Client: My target is a pseudouridine synthase from Bacillota, or possibly one domain of it.

Target: MKDLYYILMYNNLGNVKECKTLIKHGLIQVNGVVETNCKRKIQEEDVLIYQGKMLKSQPFHYLMLNKPQGYLCANKDEKEKCVVDLIDYPDCFCLGRLDRDTTGLLILTNDKSLKKLLLPQNHVEKTYLVETKERLNKEDQEAFKRGIIIDQKIQCLPAKLEIIDDYHGYVTIEEGKYHQIKKMFLSLKNEVVSLKRISFDEIFLDENLSEGMSRPLNKEERNKLIKKAAQY

Starting nanobody: QVQLVESGGGMVQPGGSLRLSCAASGFTFGGYAMSWVRRAPGKGPEWVSYIGNTGYKKLYADSVKGRFTISRDNAKNTLYLQMNSLKPEDTALYYCARIERRTKEMAYWGQGTQVTVSS

Predicted structure:
Amino acid sequence: MKDLYYILMYNNLGNVKECKTLIKHGLIQVNGVVETNCKRKIQEEDVLIYQGKMLKSQPFHYLMLNKPQGYLCANKDEKEKCVVDLIDYPDCFCLGRLDRDTTGLLILTNDKSLKKLLLPQNHVEKTYLVETKERLNKEDQEAFKRGIIIDQKIQCLPAKLEIIDDYHGYVTIEEGKYHQIKKMFLSLKNEVVSLKRISFDEIFLDENLSEGMSRPLNKEERNKLIKKAAQY
Amino acid sequence: QVQLVESGGGMVQPGGSLRLSCAASGFTFGGYAMSWVRRAPGKGPEWVSYIGNTGYKKLYADSVKGRFTISRDNAKNTLYLQMNSLKPEDTALYYCARIERRTKEMAYWGQGTQVTVSS
Repeated sequence: MKDLYYILMYNNLGNVKECKTLIKHGLIQVNGVVETNCKRKIQEEDVLIYQGKMLKSQPFHYLMLNKPQGYLCANKDEKEKCVVDLIDYPDCFCLGRLDRDTTGLLILTNDKSLKKLLLPQNHVEKTYLVETKERLNKEDQEAFKRGIIIDQKIQCLPAKLEIIDDYHGYVTIEEGKYHQIKKMFLSLKNEVVSLKRISFDEIFLDENLSEGMSRPLNKEERNKLIKKAAQY
Repeated sequence: QVQLVESGGGMVQPGGSLRLSCAASGFTFGGYAMSWVRRAPGKGPEWVSYIGNTGYKKLYADSVKGRFTISRDNAKNTLYLQMNSLKPEDTALYYCARIERRTKEMAYWGQGTQVTVSS
């Protein structure tokens, strides 16, 4: 927990002196009441209001986005829409990027300590719902289990294909090579029609979160990510 | 065109209850967090309650915690405030506000609904 004036600095309202002045002049409300104590401890659930705006009550943010098709995992692009245009805290980075045409679970955060989850040697699992052009079969499941060679020379780690029906399956991988799932199916003489990430480690896409919408991770979700990252 | 229409206010004795409604139209209601804000005579706006876009996160001003309950029905584009154990200090004009996604400004579009608690 941080003192109120530090929280104002996180919100870019000025230096220490300027933020303390804002508080002393009665310009800051905490939980609906004007607060003049610069050293009031601010909890995550506290609501801070300045000039009709809700301020960030904490320095770190953890967001779940149900990523729509057609958005890039980039900070800015002159021609393309970016996922940061869909969230409340655009200073966040993507925790495990998704391709432009891939949909589903995207986690965004400004907590740089979580970048450990993206290191290849840490093998964080991701599960995708895949739709294919050609029928899926048991030979495909065995090929995933053995590890598929992509680009005619690159050996992927063992993965899991769980067939749902003739054209749909869950694919679980523990690495993130460029276009990996698409290239795996190309090696099997098949084609990915749609790809949706449904989980990243123990975090699952919220079924009630509409495509294109975001929400904060709840405490359980945040703790799972932080605990996982702490293992490395 | 964005509209927010508040209703459900009235006169009630201390200890009574009221349920406020805020009908939304002209925007994707389920994409926005919402707040209730009140303005008592001669005073500036006072934040009352917040609800996240999915209805999952709910926050309350200290002055109303345990007495007021915020909720939303995204299928009906409606925001609610259940007010119990009302006090004279709750007398105010109540507004619902849309929280702008980037600026975090509370945006008001309606006339508000008057709540008067008197003995």

Where is the site?

Consultant: It spans target residues Q29 to G32, much of E45 to M54, V84 to P90, and M213 to P216. Numbering is sequential along each chain, with no antibody scheme, and all mutations are in the binder. The structures and binding effects are all computed, not measured.

Client: Would the G31L, R101P, M106L mutant hurt the binder's grip?

Consultant: Yes, predicted binding is far weaker, with no reliable pose. M106 originally rests against target I49 and M54 and pairs backbones with G52, while G31 and R101 make only glancing contact. Proline may distort CDR3, or branched leucine may fit poorly.

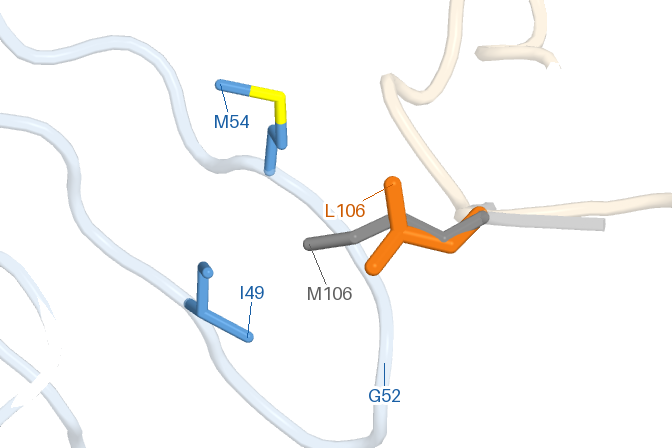
M106L overlaid on the earlier pose, with the old side chain gray, the new one orange, and target I49, G52 and M54 blue. These views use one predicted model apiece and draw its polar contacts as dashes; the text follows the consensus of the predictions, so the two can differ.

Client: Does combining Y50R, I99L and R101D reduce binding?

Consultant: Yes, predicted binding falls sharply, and no dependable pose emerges. Binder Y50 and I99 both press on target M54, so its nonpolar cover may suffer. D101 might also repel target D88.

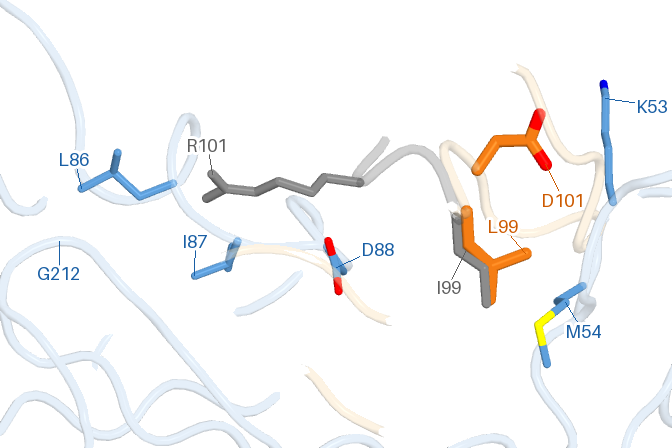
R101D and I99L on the earlier pose, with target K53, M54, L86 and D88.

Client: Tell me whether I99Y with K104T gains or loses affinity.

Consultant: It loses much of its predicted affinity, and its placement is uncertain. Both original residues touch target M54, and K104 forms a salt bridge with target D88. Threonine lacks that reach and charge, while tyrosine may crowd the site.

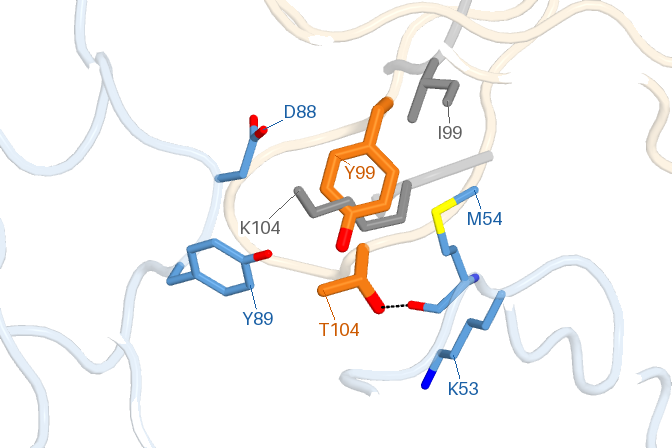
K104T and I99Y with target K53, M54, D88 and Y89.

Client: Would G31F with K104M hurt the grip?

Consultant: Yes, it should weaken binding. Methionine keeps a long nonpolar chain but cannot form the salt bridge to target D88. Without a trustworthy pose, I cannot separate that from the added bulk of F31.

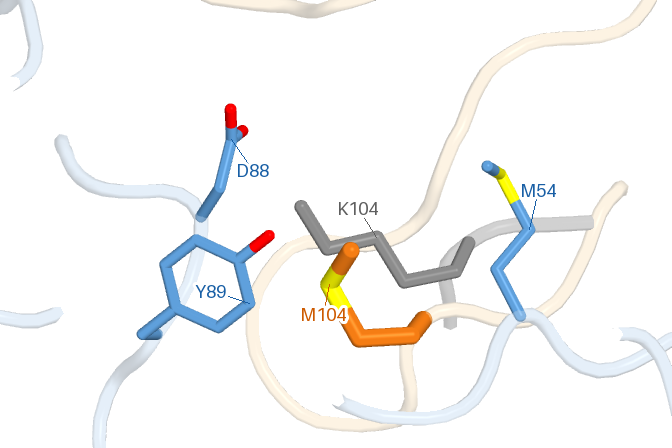
K104M with target M54, D88 and Y89.

Client: Does A33S with K57E reduce binding?

Consultant: No, predicted binding increases, and this becomes the current lead. Neither position has a steady contact beforehand, and afterward E57 merely grazes target P216, so the contacts don't explain the gain.

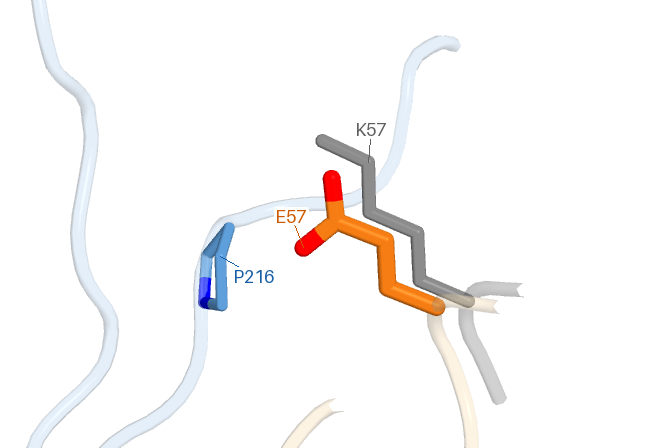
K57E with target P216.

Client: Tell me whether K104R with E105Q gains or loses affinity.

Consultant: It gains predicted affinity, and both mutations join the current lead. R104 keeps hold of target M54, trading the D88 salt bridge for a hydrogen bond to Y89. Where E105 only brushes the target, Q105 bonds to the backbone of target Q51 and G52 and lies against K53. Its amide can donate hydrogen bonds, unlike glutamate, though either mutation could be responsible.

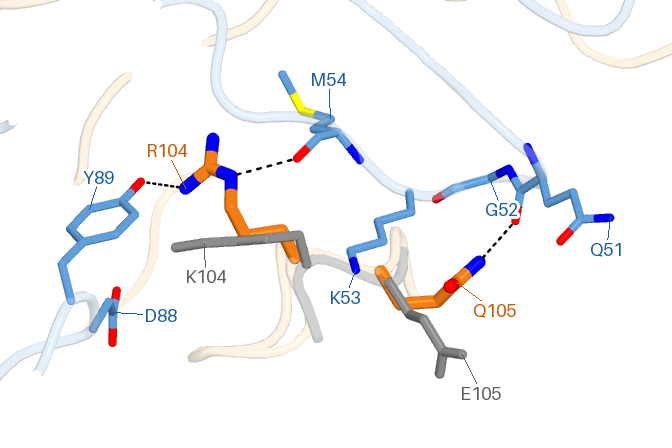
K104R and E105Q with target Q51 to M54, D88 and Y89.

Client: Would T54L, Y56R and M106Y hurt the grip?

Consultant: Yes, modelled binding is much weaker, with no convincing pose. In the current lead, T54 and Y56 lean on target R215, which an arginine could repel. Y106 may also be too bulky for methionine's place against target I49 and G52.

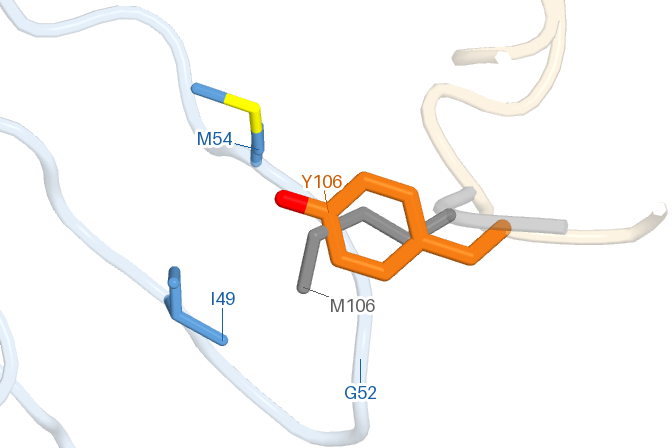
M106Y on the earlier pose, with target I49, G52 and M54.

Client: Does G31L with T54N reduce binding?

Consultant: No, predicted binding holds about steady, and the current lead stays. Binder position 54 shifts from target R215 to M213, and position 31 skims D85 instead of M213. Binder W47 gains a hydrogen bond to target Q29 while binder N53 loses one to S214, so the changes may cancel.

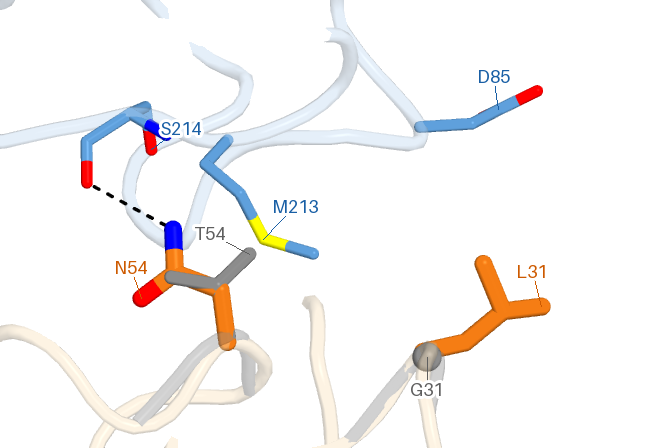
T54N and G31L with target D85, M213 and S214, the old binder overlaid on the new pose.

Client: Tell me whether the T103Y, R104V, M106Y mutant gains or loses affinity.

Consultant: It is predicted to lose heavily, and has no settled pose. T103 hardly meets the target, but valine cannot replace R104's hydrogen bond to target Y89, and Y106 may again crowd target I49.

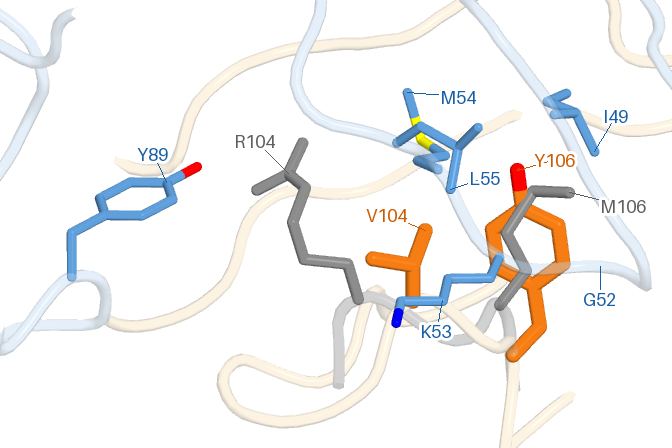
R104V and M106Y on the earlier pose, with target I49, G52, M54 and Y89.

Client: Would N53D with R104K hurt the grip?

Consultant: Yes, it should weaken binding greatly, leaving the pose unresolved. Binder N53 bonds to the backbone of target S214, and aspartate would replace its donor group with a negative charge. Earlier leads tolerate K104, so I suspect N53D, though it isn't tested alone.

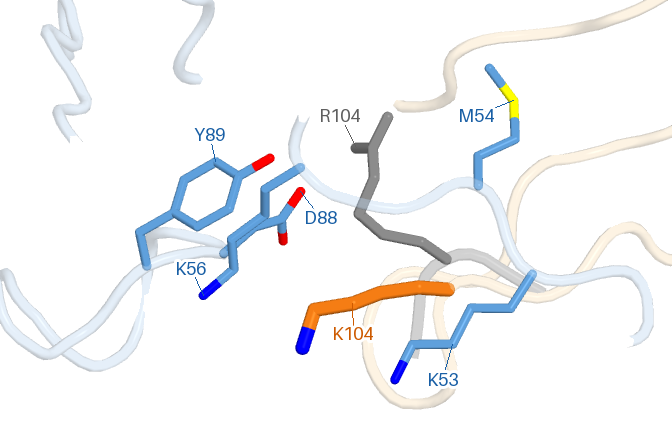
R104K on the earlier pose, with target M54, D88 and Y89.

Client: Does combining G31L, T54N and R104K reduce binding?

Consultant: No, predicted binding increases, and all three enter the current lead. N54 leaves target R215 for M213 and the S214 backbone, while L31 grazes D85. K104 swaps the bond to target Y89 for one to D88's backbone, and binder N53 moves to target L86 and D88. Since G31L with T54N is roughly neutral, lysine appears to help in this setting.

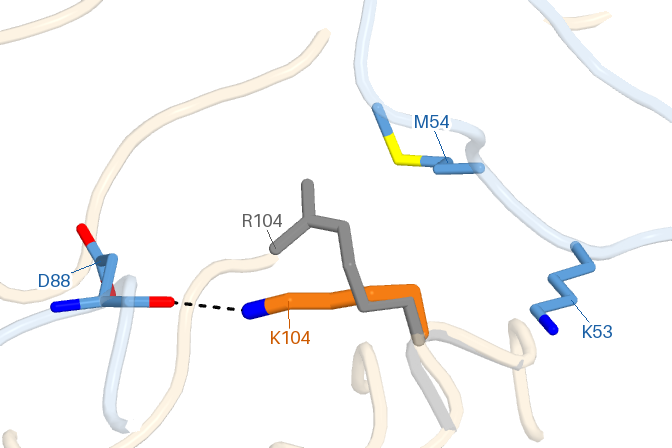
R104K with target K53, M54 and D88, the old binder overlaid on the new pose.

Client: Tell me whether G52D with Q105E gains or loses affinity.

Consultant: It loses a great deal of predicted affinity. E105 gives up the bonds to the backbone of target Q51 and G52, consistent with needing a donor there. Binder D52 finds no steady partner, and neighboring N53 lets go of target L86 and D88. A new bond from binder S33 to D88 apparently cannot compensate.

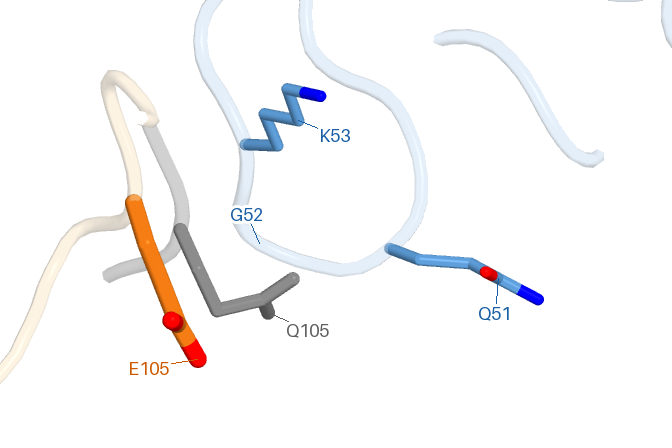
Q105E with target Q51, G52 and K53.

Client: Would Y50I, N54R and Q105Y hurt the grip?

Consultant: Yes, expected binding is far weaker, with no credible pose. The mutant replaces two amides that bond to the target's backbone and removes a ring that covers target M54. Any of these could matter.

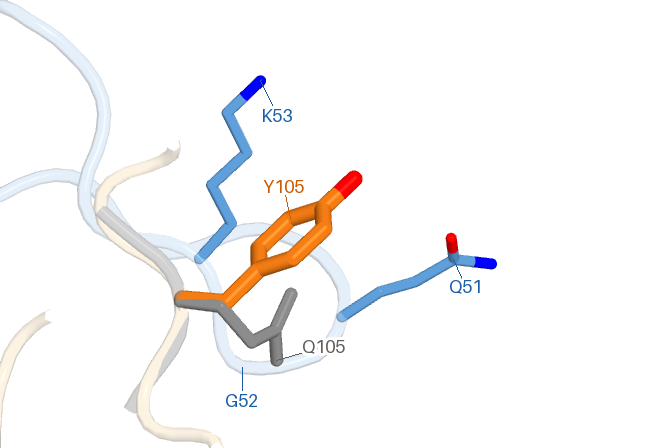
Q105Y on the earlier pose, with target Q51, G52 and K53.

Client: Does combining I99T, K104R and Q105V reduce binding?

Consultant: Yes, predicted binding drops. The smaller, polar T99 nearly loses target M54, although R104 retains it. V105 still meets target K53 but lacks glutamine's bonds to Q51 and G52. Binder N53 and R101 also lose contacts, so the cost may be shared.

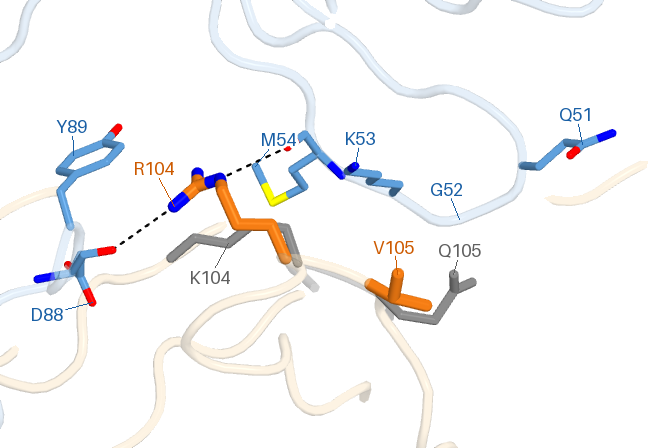
K104R and Q105V with target Q51 to M54, D88 and Y89.

Client: Tell me whether the N53Y, N54Q, K104W mutant gains or loses affinity.

Consultant: It suffers a large predicted loss. W104 keeps lysine's contacts and adds target Y89, so the trouble may lie in CDR2. There Y53 abandons target L86 and D88 for M213 and S214, and Q54 loses the S214 bond.

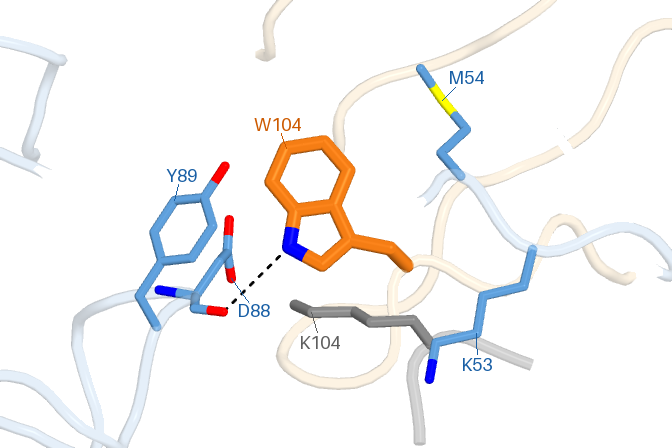
K104W with target K53, M54, D88 and Y89.

Client: Which design comes out best?

Consultant: The one carrying G31L, A33S, T54N, K57E and E105Q, with lysine back at 104. Its predicted binding is far better than the start's, with moderate confidence in the interface.

Its sequence: QVQLVESGGGMVQPGGSLRLSCAASGFTFGLYSMSWVRRAPGKGPEWVSYIGNNGYEKLYADSVKGRFTISRDNAKNTLYLQMNSLKPEDTALYYCARIERRTKQMAYWGQGTQVTVSS

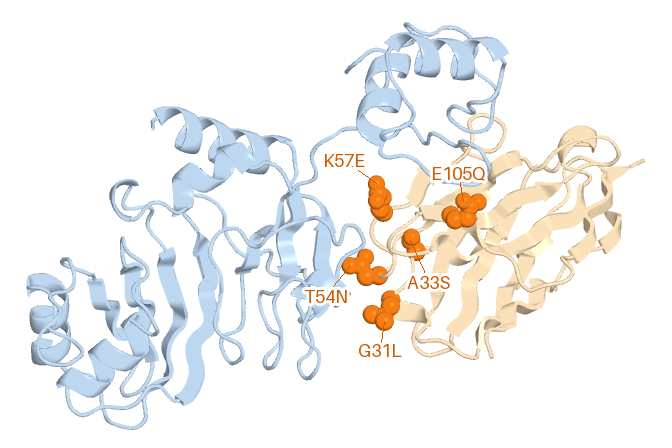
The final complex, with the target pale blue, the binder pale orange, and side chains that differ from the start as orange spheres.

Client: What does this target want from a binder?

Consultant: The predictions favor nonpolar cover for target M54 from binder Y50, I99, M106 and the stem of K104, with framework W47 and L59 against target V47. Binder K104 and M106 also pair backbones with target M54 and G52.

Around that core, they favor side chains that hydrogen bond to the target's backbone: binder Q105 to Q51 and G52, N53 to L86, N54 to S214, and R101 to V84 and I87. Binder E57 adds a bond to target Y89, and position 104 fares best with lysine or arginine, depending on the surrounding mutations.

They disfavor acids at binder positions 52, 53, 101 and 105, and replacing Y50, I99 or M106. Those warnings come from combined mutations, so blame on any one position remains an inference.